Interviewer: The target is an HTH iclR-type domain-containing protein from Thermococcaceae.

Target sequence: MVPMRPPVSREKIYSVMFDREGLRIPEIARITGLNYTYTYQVVRSLVREGYVTVVGGRVVFLDRKGFLFKWAGDKERILGSLGYATVKLIPDYDLRELVLFSGNSALWLLGKIISPAGGILYTTADRFEEVMELKDPNGYPFKLYIYDEFYFRIRKELSGYYIPSWGMIVADTLVQGMYARLFNDVFETVVSIIKGGKDEEA

Starting minibinder: SLGFKNPEDEEAARQFIKSVAKLYLSEGDSEGFEKLVRKYAKRNGLNFAFLKEVKDELDDELKFDDDFFFDDFDFDEFFRSFR

Folding the sequences together gives this model.
């Protein structure tokens, strides 16, 4: 049974687990700032569903693709509930410090598509007004969401901009759906980056 | 309409309040929610009538949303401080 906390809490655990395979449950709880018991229950639910297992106290994936589809299902409900503003913005040095690129916006950063139009950007409550001040009628239309500050703390650099997490950009690609045929390509690219491990320190 | 210069600013205010409520109150962070909304409301001149309207919209949305649950926060008490 998964605790009564909202899916946004579970998503923090998902992001950490996907980007850093082999963590112990207390480590995941520490990184996310979430209660150990809750973190344990979320991981146990994923074990019961067959997405992960625990080997030597470490969480390892049995089905990464299935896990991402589960995540996308949760994420569709989260983003549908939060709502977004459509905002025309120019990707530049001012914008890069205020947002995280995800979904189709991240596909653009990966060089998988030629335009970020219609892509997801995440900002935070503290940054929202600054992003809105950067509106430009010549910019690309983005879907701007207000999201949790946690993702700015764990953000990754990609092509001179920032993304919330490697797992999340893939899950958001599935949520947006427009480029779902690229899923396997994007998945392999992201997993290759994660397993390369160059941006993570032991 | 309710003191906003254009409809875009009004929609941005609705998005801000609803999103912050869903994100902060669902995590049990009522202090964070109140701090952020007071700051935003003061900066943007939001009044009780607008905040009440947004609350009614939020209540309707949450009737059908099992993913964001925060039934222990007293919005009416909080919003009365804006009168």
């Amino acid at each position: 049974m998964v605790p009564m906390r909202p899916p946004v809490s579970r998503e923090k655990i998902y992001s950490v687990m996907f980007d850093r395979e082999g963590l112990r449950i207390p480590e995941i709880a520490r990184i996310t700032g979430l209660n150990y018991t809750y973190t344990y229950q979320v991981v146990r639910s994923l074990v019961r569903e067959g997405y992960v297992t625990v080997v030597g106290g470490r969480v390892v994936f049995l089905d990464r693709k299935g896990f991402l589809f589960k995540w996308a299902g949760d994420k569709e409900r989260i983003l549908g509930s939060l709502g977004y503003a459509t905002v025309k913005l120019i990707p530049d040095y001012d914008l890069r410090e205020l947002v995280l690129f995800s979904g189709n916006s991240a596909l653009w950063l990966l060089g998988k598509i030629i335009s970020p139009a219609g892509g997801i950007l995440y900002t935070t409550a503290d940054r929202f007004e600054e992003v809105m001040e950067l509106k430009d009628p010549n910019g690309y239309p983005f879907k701007l969401y207000i999201y949790d500050e946690f993702y700015f703390r764990i953000r990754k650099e990609l092509s001179g901009y920032y993304i919330p997490s490697w797992g999340m950009i893939v899950a958001d690609t599935l949520v947006q759906g427009m480029y779902a045929r690229l899923f396997n390509d994007v998945f392999e690219t992201v997993v290759s980056i994660i397993k390369g491990g160059k941006d993570e320190e032991a | 309409s309710l003191g906003f210069k254009n409809p875009e600013d009004e929609e941005a205010a609705r998005q801000f309040i609803k999103s912050v409520a869903k994100l902060y109150l669902s995590e049990g962070d009522s202090e964070g929610f109140e701090k952020l909304v007071r700051k935003y409301a003061k900066r943007n001149g939001l009044n009780f009538a607008f905040l009440k309207e947004v609350k009614d919209e939020l209540d309707d949305e949450l009737k059908f949303d099992d993913d964001f649950f925060f039934d222990d926060f007293d919005f009416d008490e909080f919003f009365r401080s804006f009168r």

Designer: Every structure and outcome here is a computed prediction, not a measurement.

Interviewer: In the first round, how would you describe the impact of the binder mutations E8K+Y40E on binding?

Designer: Very negative, most likely, with no reliable pose emerging. Originally, E8 in helix 1 forms a salt bridge with target K135, and Y40 in helix 2 rests against target E129. Both replacements would bring like charges together, so either could be responsible.

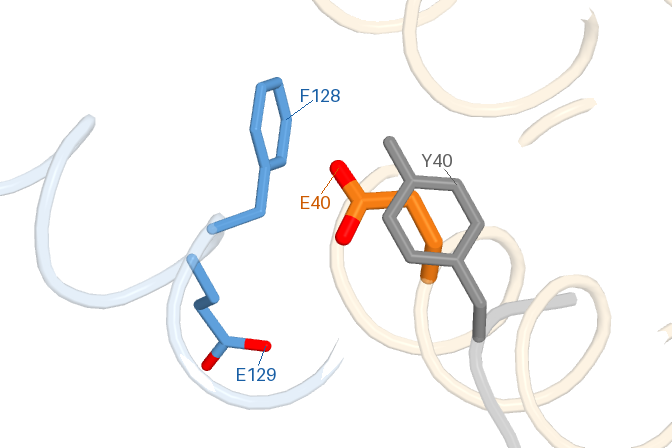
Y40E near target F128 and E129, with old side chains gray, new ones orange and target residues blue throughout the close-ups. These views use one predicted model apiece and draw its polar contacts as dashes; only those that persist from model to model count as bonds in the text.

Interviewer: Does N44Q+F68Y impair binding?

Designer: Yes, predicted binding is impaired. In helix 2, Q44 keeps the hydrogen bond to target E129. In the binder's loop, F68 lies against target I78, S81 and L82, whereas Y68 meets P6 and S81. That largely hydrophobic patch may not suit a hydroxyl.

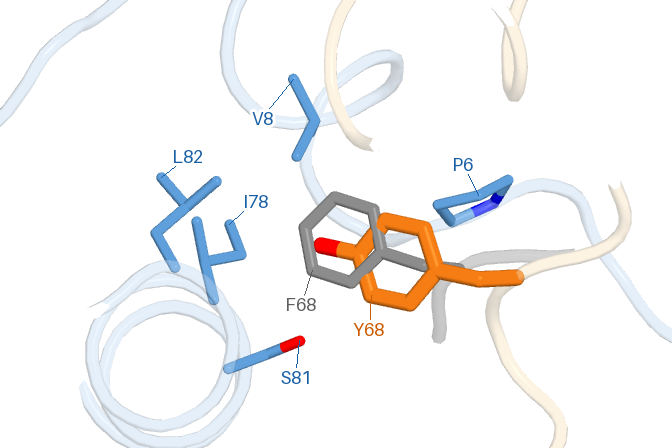
F68Y with target P6, I78, S81 and L82.

Interviewer: How would you characterise the impact of E8A+L36W on the bound state?

Designer: It is predicted to be greatly destabilised, leaving the pose uncertain. Alanine cannot bridge to target K135, and tryptophan may fit poorly where L36, in helix 2, meets target A125.

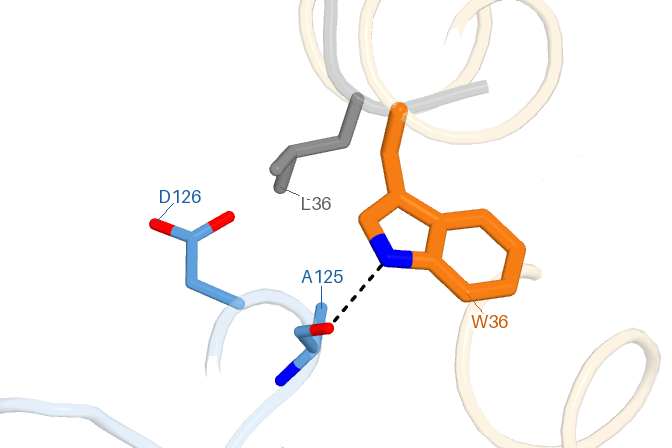
L36W beside target A125 and D126.

Interviewer: What is the impact of S19A+E27S?

Designer: Strongly negative, most likely, with no dependable pose. In helix 1, S19 touches target I146, while E27 pairs with target R5 and hydrogen-bonds to S9. Losing that charge pair or the binder's serine hydroxyl could matter.

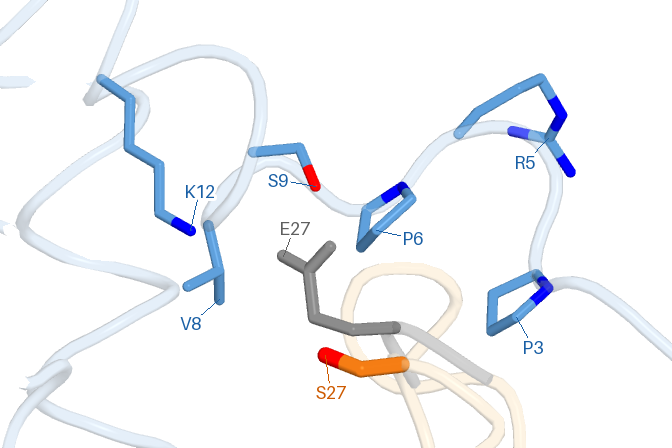
E27S with target R5, S9 and K12.

Interviewer: Does E8L+E27Y weaken binding?

Designer: Yes, in the prediction. L8 makes no lasting contact, though binder D9 takes over the bridge to target K135. Y27 trades target R5 and S9 for a hydrogen bond to D148, and binder L23 loses target L82 and I146. The starting design remains the best design so far.

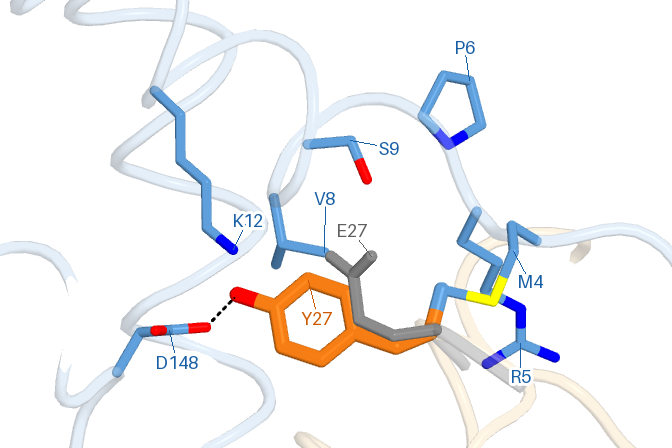
E27Y with target R5, S9 and D148.

Interviewer: How does V20M+K22Y affect the bound state?

Designer: It is essentially unaltered in the model, so neither helix 1 mutation is kept. M20 sits against target A125, which valine only grazes. Y22 still touches target S81, but loses lysine's hydrogen bond to that backbone and its contact with L82. Gains and losses may cancel.

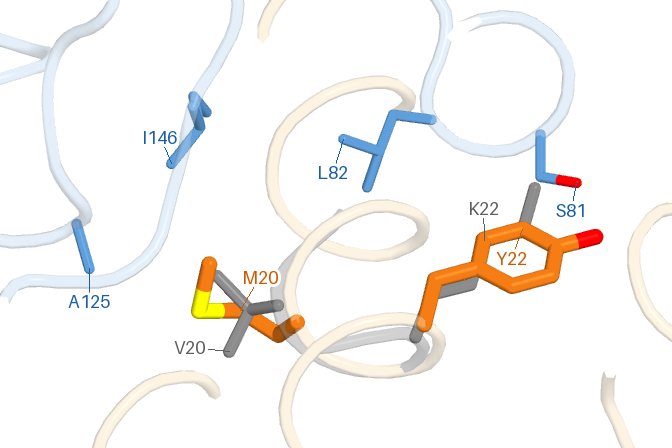
K22Y and V20M with target S81, L82 and A125.

Interviewer: How would you describe the impact of L23F+L36S?

Designer: Very negative, most likely; no convincing complex forms. L23, in helix 1, nestles among target L82, I146 and Y147, where a rigid ring may not fit. Serine also removes most of the hydrophobic side chain facing target A125.

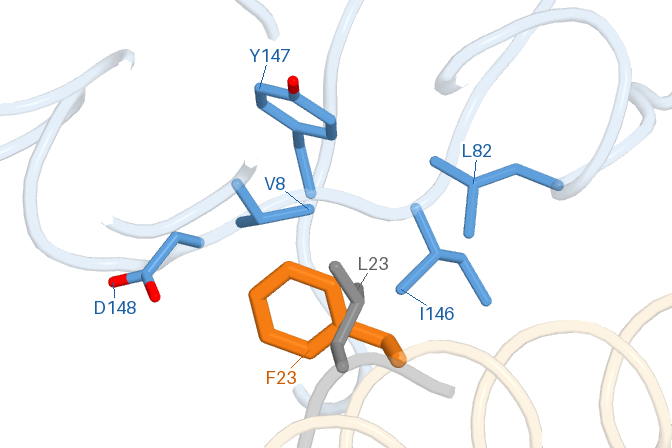
L23F among target L82, I146 and Y147.

Interviewer: Does Q15L+E27R impair binding?

Designer: No, it improves predicted binding, and this becomes the best design so far. In helix 1, L15 gives up glutamine's hydrogen bond to the target L144 backbone, but keeps Y84, A85 and F128 and adds G83, a largely nonpolar surface suited to leucine. E27 sat near the target's like-charged D148; R27 forms salt bridges with both D148 and E149, despite nearby K12. Binder Y24 also gains a hydrogen bond to E149. Either mutation, or both, could drive the gain.

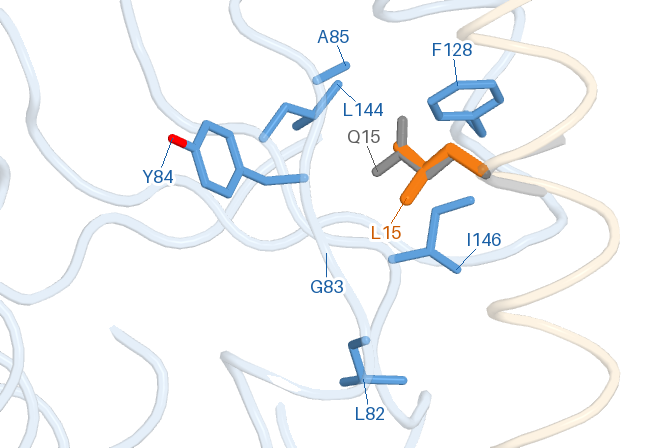
Q15L with target G83, Y84, A85, F128 and L144.

Interviewer: What does S19F+F68S do to the bound state?

Designer: It is predicted to be severely destabilised, with no trustworthy pose. Phenylalanine may crowd target I146, while S68 removes the ring now covering target V8, S81 and L82.

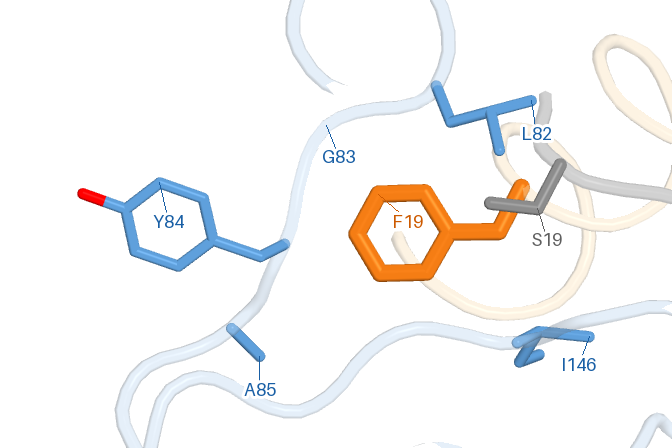
S19F near target L82 and I146.

Interviewer: How would you describe the impact of L23A+D65Q?

Designer: Strongly negative, most likely. A23 loses leucine's hold on target L82, I146 and Y147, probably being too short. In the loop, Q65 loses aspartate's hydrogen bond to target S81 and only brushes P3. Binder Y24 and R27 also let go of target E149.

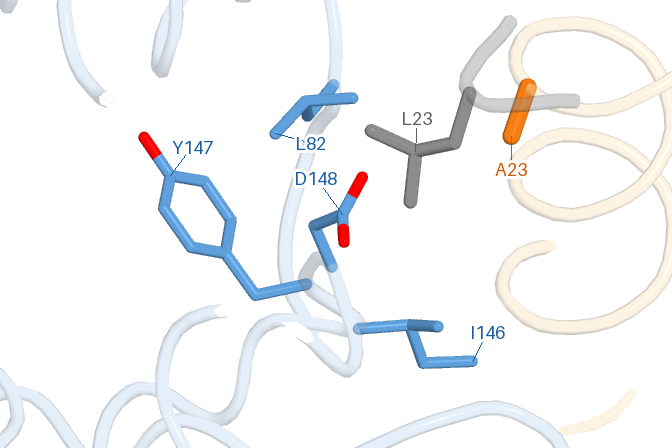
L23A with target L82, I146 and Y147.

Interviewer: Does D67F+F79I impair binding?

Designer: No, binding is predicted to improve, and both mutations join the best design so far. In the loop, D67 touches target P7 and forms a salt bridge with R77. F67 lies across P7, D74, R77 and I78, while binder D66 picks up the bridge. The ring plausibly buries more surface without sacrificing the charge pair. Position 79, in helix 4, makes no stable contact either way, though its contribution isn't tested separately.

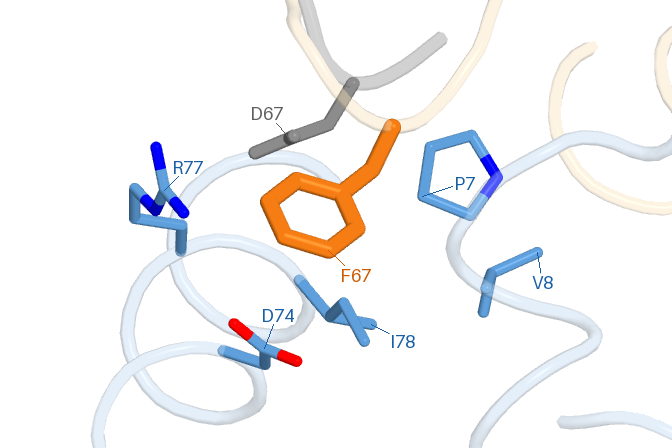
D67F with target P7, D74, R77 and I78.

Interviewer: How would you characterise the impact of D59E+F70V on the bound state?

Designer: The model leaves its stability about the same, so neither is carried forward. Position 59, in helix 3, stays clear of the target. In the loop, V70 gains a contact with target P3, while binder F67 shifts from target P7, D74 and R77 toward P6, V8 and S81, apparently an even trade.

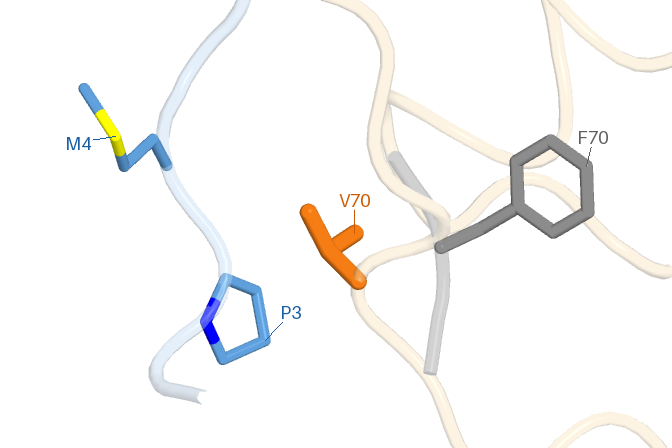
F70V beside target P3 and M4.

Interviewer: And the impact of S19T+F69H on binding?

Designer: Negligible, most likely, and neither is kept. T19, still small and bearing a hydroxyl, retains target I146 and hydrogen-bonds to the L82 backbone. In the loop, H69 loses phenylalanine's faint contact with target P6 and P7. Binder F67 and F68 also lose target D74 and I78, respectively.

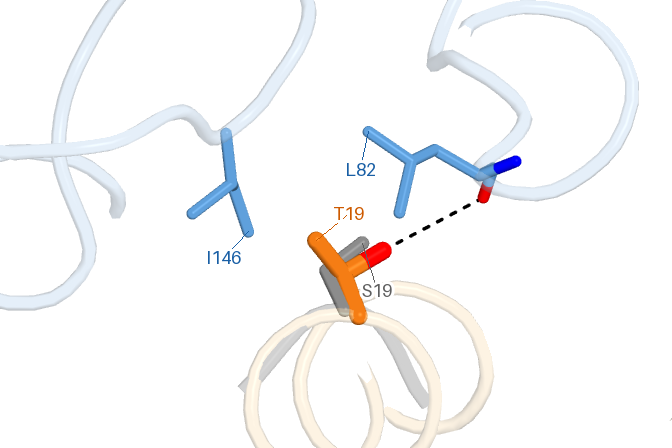
S19T with target L82 and I146.

Interviewer: Does F16I+D66T impair binding?

Designer: Yes, severely according to the prediction, which finds no reliable pose. F16, in helix 1, spans target A125, F128 and I146, a hydrophobic patch isoleucine may underfill. Threonine also cannot replace D66's salt bridge to target R77.

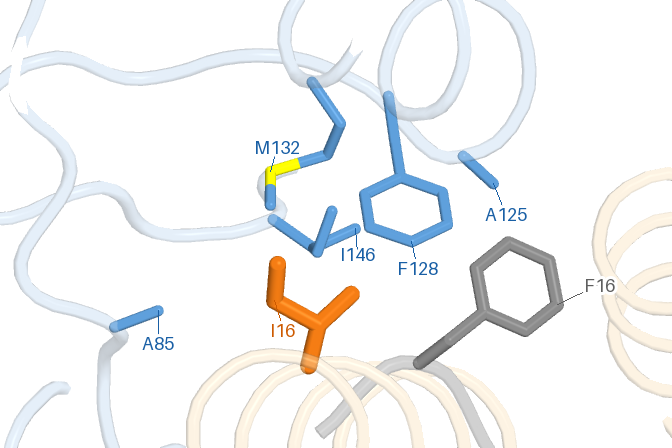
F16I among target A125, F128 and I146.

Interviewer: How does L15M+F16Q affect the bound state?

Designer: It is greatly destabilised in the model, and the pose is again uncertain. Methionine keeps position 15 hydrophobic near target Y84 and F128, whereas Q16 puts a polar amide in the ring's place. I suspect the latter, without being able to separate them.

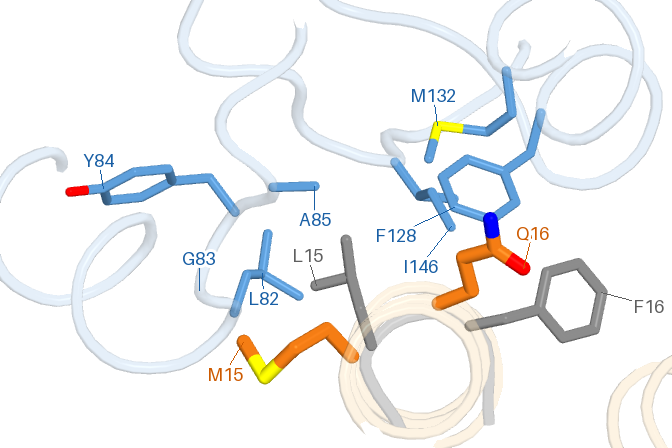
L15M and F16Q, laid onto the earlier design's pose, near target Y84, F128 and I146.

Interviewer: How would you describe the impact of L36F+F67L?

Designer: Very negative, most likely. F36 still meets target A125, but L67 keeps only R77 of the ring's partners. Binder A12 and L15 both lose target F128, and D9 replaces E8 opposite target K135. The bulkier F36 may displace helix 1, while the smaller L67 may loosen the loop.

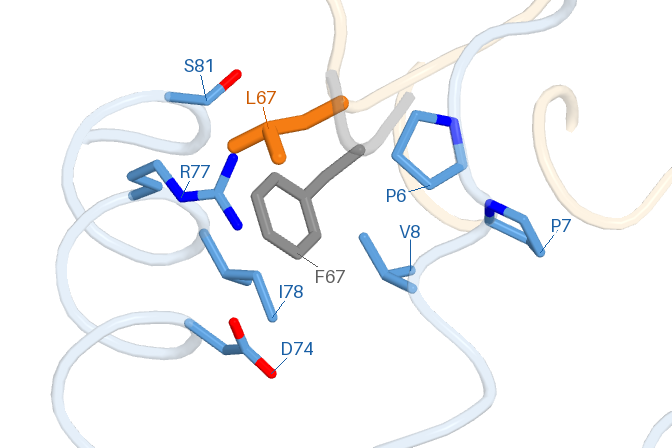
F67L with target P7, D74, R77 and I78.

Interviewer: Which design is best overall?

Designer: The one carrying Q15L+E27R+D67F+F79I, predicted to bind far better than the start.

Final sequence: SLGFKNPEDEEAARLFIKSVAKLYLSRGDSEGFEKLVRKYAKRNGLNFAFLKEVKDELDDELKFDDFFFFDDFDFDEFIRSFR

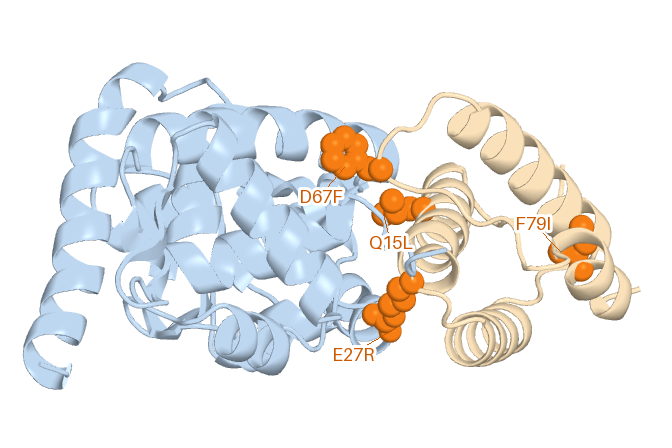
The final complex, with the target pale blue, the binder pale orange and side chains that differ from the start as orange spheres.

Interviewer: What does this target want from a binder?

Designer: The predictions favor a closely fitted hydrophobic core: binder L15 and F16 around target F128, L23 against target L82, I146 and Y147, and L36 at target A125. Position 19 seems to want a small side chain with a hydroxyl. In the loop, they favor phenylalanines at 67 and 68, covering the target around P7, I78 and L82.

Around that core they favor complementary charges: binder E8 with target K135, R27 with D148 and E149, R43 with E129, and D66 with R77. Binder K22 and D65 hydrogen-bond to target S81.

They argue against like charges facing target K135 or E129, losing the rings at 16, 67 or 68, and resizing the leucines at 23 or 36. Since the mutations all come in pairs, these preferences for individual positions remain inferences.